Side-chain changes in a minibinder against a Devosia DUF6894 protein

The site on this DUF6894 domain-containing protein, from an unclassified Devosia, mixes aromatic and aliphatic side chains with carboxylates, hydroxyls and an arginine. A binder must cover the nonpolar surface without leaving the neighboring polar groups cut off from water and unpaired. All structures and changes in binding described here are computed rather than measured.

Target sequence, possibly one domain of the protein: MPRFYFDTVENGNVYTDTMGTELSSQIEIPKSASRFLAELAQEFLLLHSGEKLALEVRVRDQFHTVLHVSSVIYLAKNNLLDPQ

Starting minibinder, 69 residues: LSLGERILIMLAEMRVQAREAYAQRLREIEAGADSEADAERLKQEATNDYRQTLLMIHQATLATEKAMQ

Predicted starting complex, target first:
């Protein structure tokens, strides 16, 4: 019955999970968080404009203790001659 | 298929539909925005809505998988 909250951080902007999800134990957290982080990266790497995308998933318990943090950082430098 | 498996398939379809709706909303904003500042505001709103939808689908997926165990 433990409930966990998956906050997202995108380029420093925090998006708080207010609903949470019941997981049977903390052992499930790294896999769940990694799967969600990978999904976010797939979506926002391709759809977001800019040369830097920093994504983070923070998992909190019901007492607001942060139990897991995972992140990806994408950096690109454009050397395009004639942006269209 | 079990009920849980049918729900997981529905959630996968919802992800595809949400992605397509988001992409369409971004294209509409680019085509119709009154200024660059207005376009950026509308795109930020669309992105926030999409992020919330992805979180809700993720949570439903985890809950369904738990119920199947």
């Amino acid at each position: 019955m433990p409930r966990f909250y998956f906050d997202t951080v995108e380029n420093g902007n925090v998006y708080t999970d207010t609903m949470g999800t019941e997981l049977s134990s903390q052992i499930e957290i790294p896999k769940s968080a990694s799967r969600f982080l990978a999904e976010l990266a797939q979506e926002f790497l391709l759809l977001h404009s800019g040369e830097k995308l920093a994504l983070e998933v923070r998992v909190r318990d019901q007492f607001h203790t942060v139990l897991h943090v995972s992140s990806v950082i994408y950096l690109a430098k454009n050397n395009l001659l004639d942006p269209q | 298929l079990s009920l849980g498996e049918r729900i997981l398939i529905m959630l996968a379809e919802m992800r595809v539909q949400a992605r397509e709706a988001y992409a369409q909303r971004l294209r509409e904003i680019e085509a119709g925005a009154d200024s660059e500042a207005d376009a950026e505001r509308l795109k930020q709103e669309a992105t926030n809505d999409y992020r919330q939808t992805l979180l809700m689908i993720h949570q439903a997926t985890l809950a369904t998988e738990k119920a199947m165990q």

Target residues are labeled as such, and all others belong to the binder. Initially, helix 1 pairs R15 and R19 with target E39 and E43, while helix 2 supplies most other contacts. Each mutant is made from and compared with the reference, the best design so far.

The expectation is that R19L with Y50P greatly weakens binding. In the reference both residues engage target E43, R19 by a salt bridge and Y50 by a hydrogen bond. The mutant cannot be placed reliably. Neither replacement can pair with a carboxylate, and proline may also disrupt helix 2.

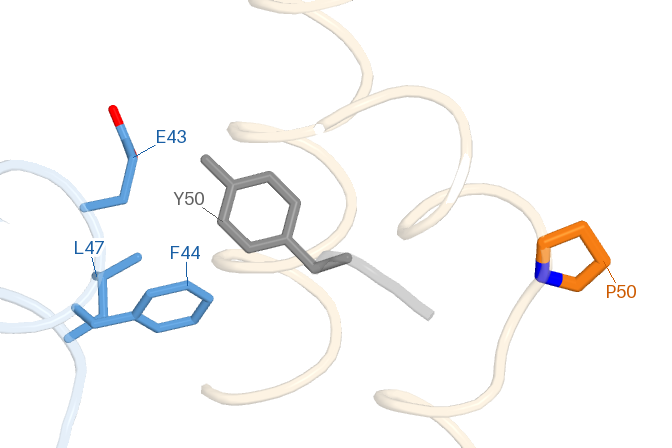
Y50P, overlaid on the earlier pose near target E43, F44 and L47, with the old side chain gray, the new one orange and target residues blue. Throughout, dashed lines are the polar contacts of just the one model drawn; the text follows the consensus of the predictions, so the two can differ.

The L55S and L62Q mutant is predicted to bind worse. L55 rests against target D17 and F36, whereas L62 only grazes the target. Lost nonpolar packing is a plausible cause, although the mutant's pose is uncertain.

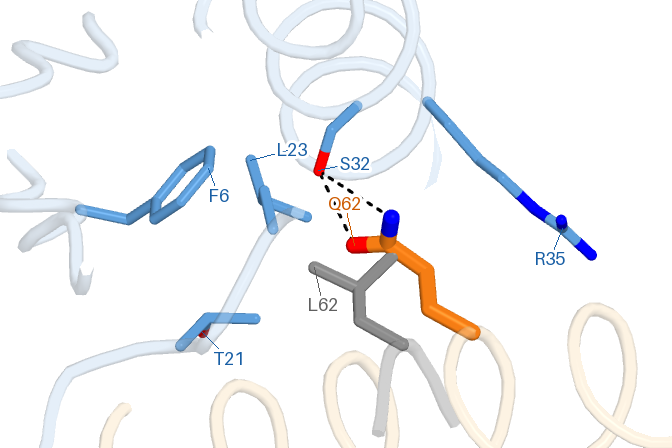
L62Q beside target F6, T21, L23, S32 and R35.

In this model, Q44K with R51H appears to improve binding, and both are carried forward. R51 formed a salt bridge with target E10. H51 instead hydrogen-bonds to target T8 and E10 and lies against target Y15 and F44, so a compact polar ring may suit these strands. K44 loses the hydrogen bond to target Y15, but the two contributions cannot be separated.

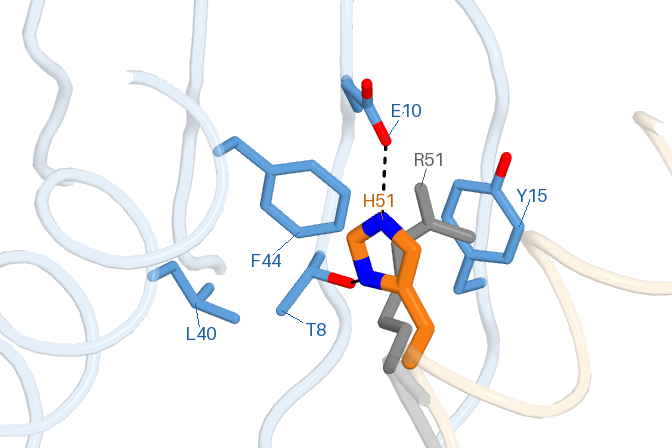
R51H among target T8, E10, Y15, L40 and F44.

Between the reference and R19V, the better predicted binder is the reference, by a wide margin. R19 pairs with target E43 and touches target L46. Short, uncharged valine yields no dependable pose, suggesting that arginine's reach and charge anchor helix 1.

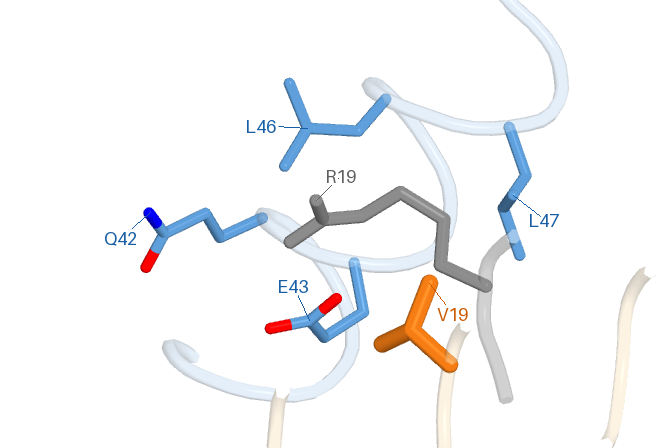
R19V near target Q42, E43, L46 and L47.

Evaluating L54Y suggests far poorer binding. L54 fits against target L40 and E43, where a phenol ring may be too bulky, though the mutant's placement is unresolved.

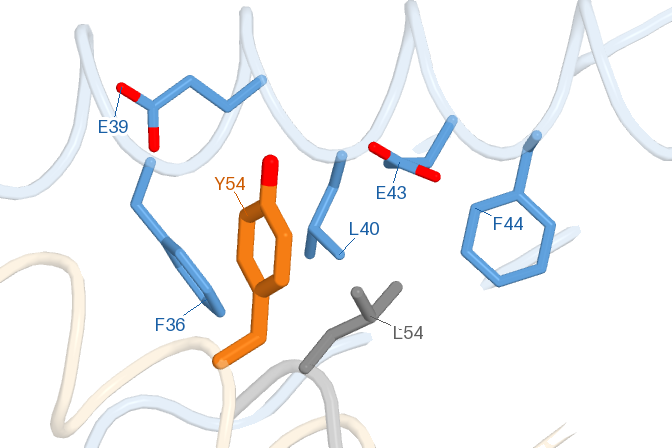
L54Y with target F36, E39, L40, E43 and F44.

L55A is expected to weaken binding. Alanine loses target D17 and scarcely reaches target F36. A new contact between M56 and target M19 apparently does not make up for the leucine's packing.

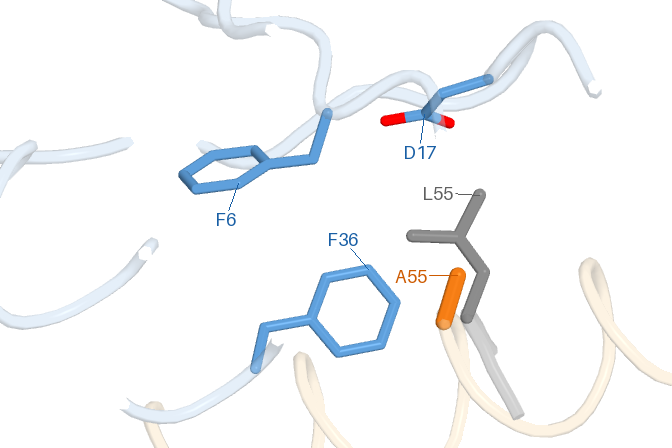
L55A beside target F6, D17 and F36.

The H58D and L62Y mutant is predicted to bind far worse. The H58 ring lies against target F36, an unpromising neighbor for a carboxylate, and tyrosine adds bulk where L62 made only glancing contact. Without a trustworthy pose, either could be responsible.

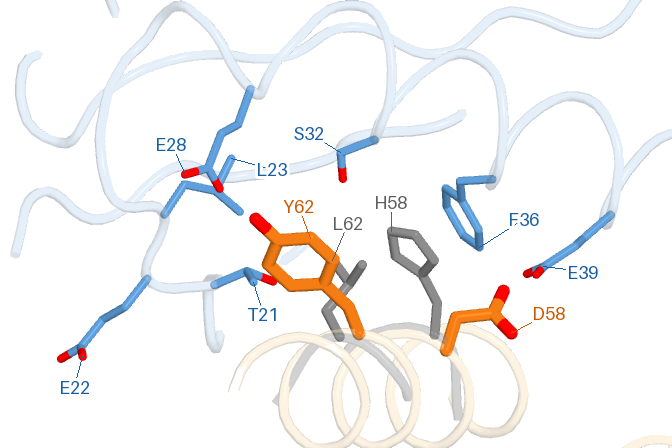
H58D and L62Y, overlaid on the earlier pose near target T21, L23, S32, F36 and E39.

As modelled, R19H with H51Y leaves the binder worse at binding. H19 reaches target E43 with a hydrogen bond in place of the salt bridge. Y51 bonds to the backbone of target F6 but gives up the bonds to target T8 and E10. Either exchange could outweigh the added packing.

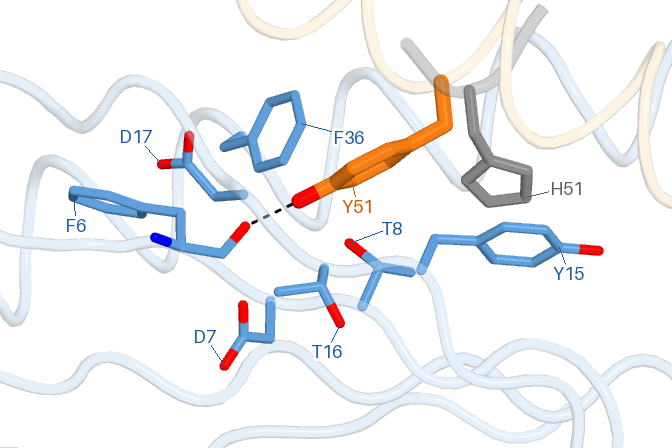
H51Y among target F6, T8, Y15, D17 and F36.

Of the reference and L62E, the mutant is by far the better predicted binder, and it becomes the reference. Leucine only brushed target S32 and R35, whereas glutamate hydrogen-bonds to the first and forms a salt bridge with the second. Matching these polar groups probably drives the gain, perhaps helped by a new salt bridge from K66 to target E28.

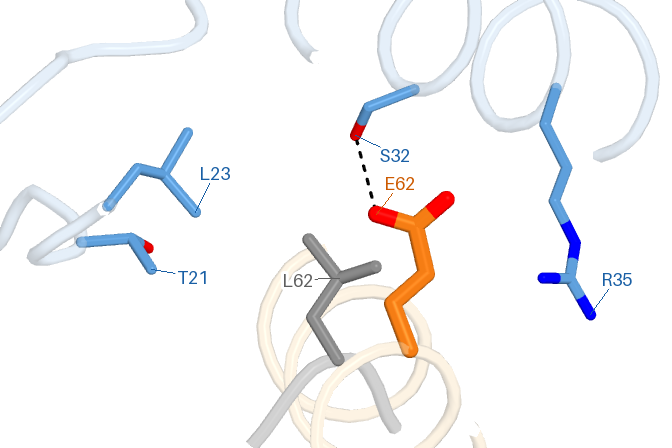
L62E beside target T21, L23, S32 and R35.

Modelling R15K suggests essentially unchanged binding, so R15 stays. Lysine turns a marginal contact with target E39 into a salt bridge, but H58 loses its hydrogen bond to the same carboxylate. The two effects may cancel.

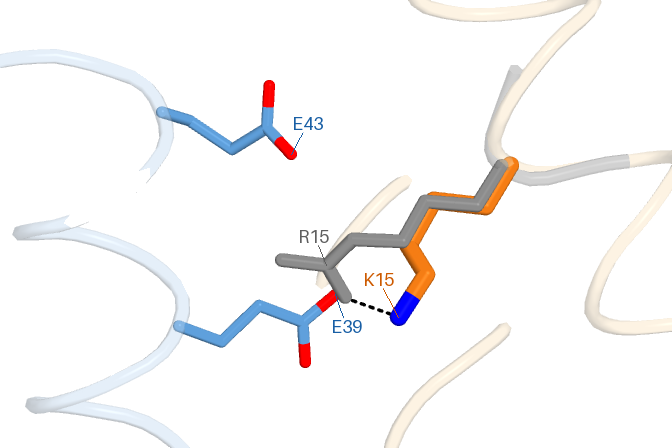
R15K near target E39 and E43.

The expectation is that A37E with N48Q strengthens binding, and both join the reference. The longer Q48 amide stays against target Y15 and reaches the backbone of target T16, while Q52 trades its bond to that backbone for one to target D17. Position 37 has no persistent target contact before or after, though an indirect contribution remains possible.

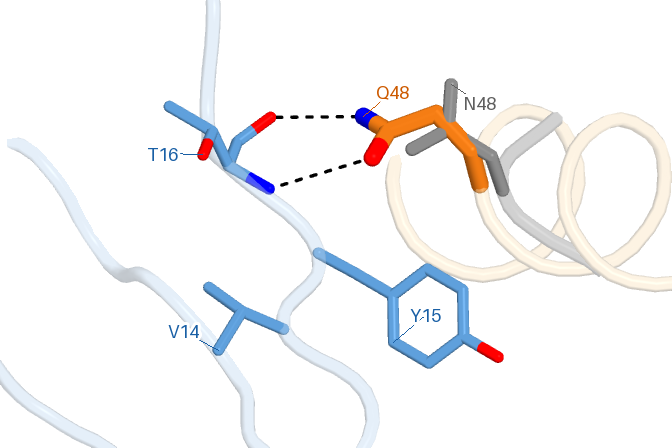
N48Q alongside target V14, Y15 and T16.

The R19Y and H58V mutant is computed to bind far worse. Y19 touches target E43 without pairing its charge, and V58 loses histidine's hydrogen bonds to target S32 and its contact with target F36. The bonds from Y50 to target E43 and from E62 to target R35 also disappear, suggesting that packing poorly replaces this polar network.

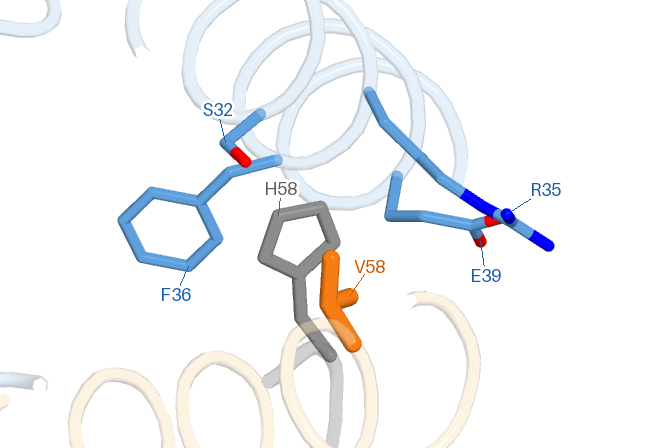
H58V with target S32, R35, F36 and E39.

In this model, L55I with E62M appears to impair binding. I55 retains leucine's contacts with target F6, D17 and F36. M62 still lies against target S32 and R35 but forms neither the hydrogen bond nor the salt bridge. That loss is the likelier cause, although a cost from isoleucine's branching is not excluded.

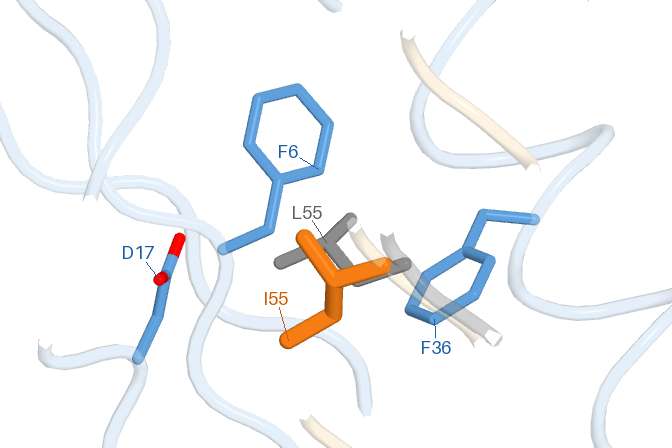
L55I beside target F6, D17 and F36.

Between the reference and the R19I and L54Y mutant, the prediction strongly favors the reference. I19 forfeits the salt bridge to target E43. Y54 adds contacts with target F36 and E39, but Y50 and H51 lose their hydrogen bonds to target E43 and T8, respectively. Touching more of the target apparently does not mean fitting it better.

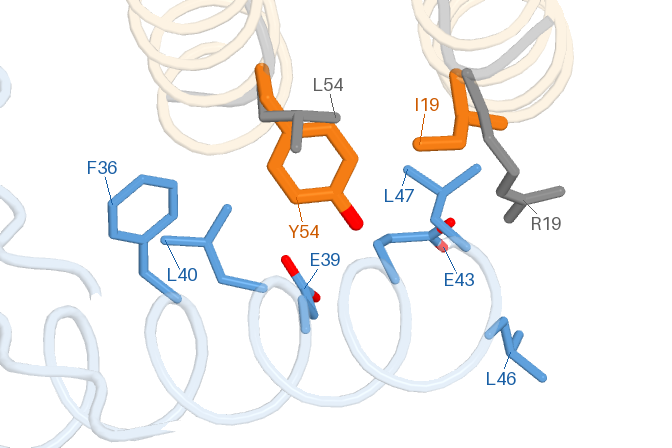
L54Y and R19I with target F36, E39, L40, E43, L46 and L47.

Modelling L55E suggests much poorer binding. Glutamate leaves target F6, D17 and F36 for target T21 and S32, and E62 loses its salt bridge to target R35. A patch of aromatic rings and an aspartate probably disfavors another negative charge.

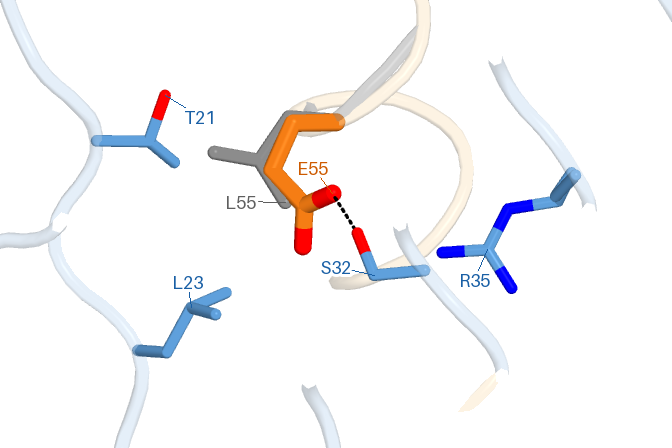
L55E near target T21, L23, S32 and R35, with the old binder overlaid on the new pose.

R15Q with Q52W is expected to weaken binding. Q15 gains a hydrogen bond to target E43. W52 keeps contact with target M19 but loses glutamine's bonds to target D17 and T18, and Q48 releases the backbone of target T16. This target loop seems better served by an amide than by a large ring, although neither mutation is tested alone.

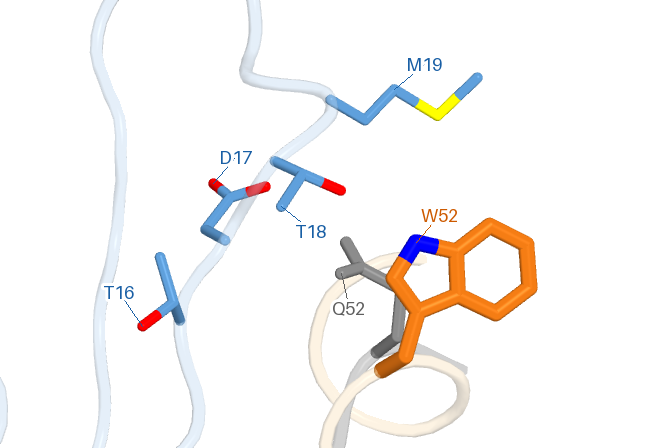
Q52W beside target T16, D17, T18 and M19.

The Y22F and Q59F mutant is predicted to bind worse. F22 still meets target L47, and F59 keeps target T21 while adding target F6, so these contacts do not explain the result. Elsewhere, H51 loses its hydrogen bond to target E10, which may contribute.

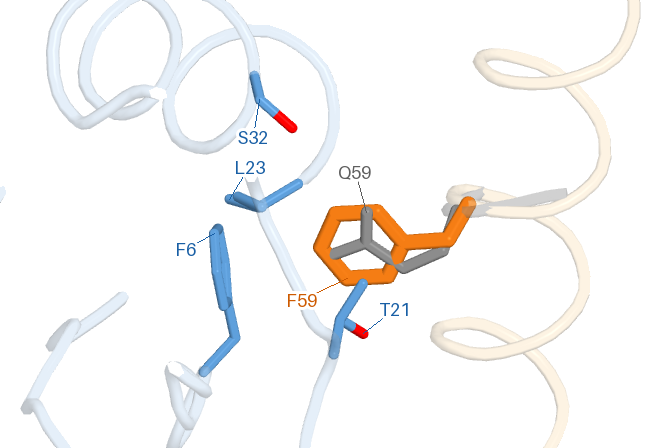
Q59F near target F6, T21, L23 and S32.

The best design carries A37E, Q44K, N48Q, R51H and L62E. It is predicted to bind far better than the starting design, and its interface is modelled with confidence.

Final sequence: LSLGERILIMLAEMRVQAREAYAQRLREIEAGADSEEDAERLKKEATQDYHQTLLMIHQATEATEKAMQ

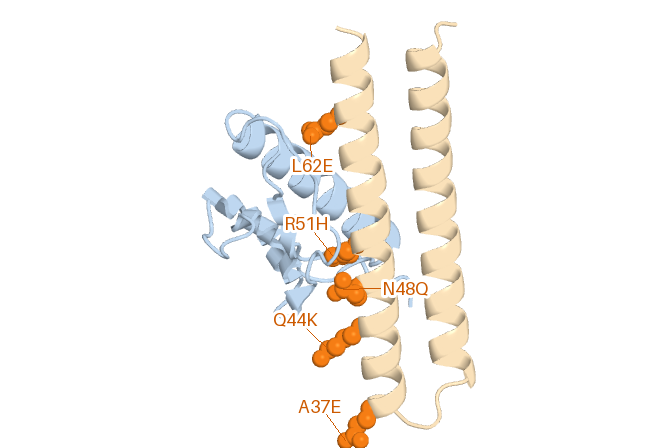
The final complex, with the target pale blue, the binder pale orange and side chains that differ from the start as orange spheres.

The predictions favor a nonpolar center surrounded by matched polar groups. Leucine suits position 54, against target L40 and E43, and position 55, against target F6 and F36. On either side, R19 pairs with target E43, supported by Y50, while E62 engages target S32 and R35 and provides the clearest single gain. Evidence from paired mutations also favors histidines at 51 and 58, which combine ring packing with hydrogen bonds, and glutamines at 48 and 52, along the target loop from T16 to M19. Position 15 accepts arginine or lysine.

The predictions disfavor removing the positive charge at 19, placing tyrosine at 54, and putting a small or acidic residue at 55. More tentatively, they argue against proline within helix 2 and against exchanging a hydrogen-bonding side chain for one that offers packing alone.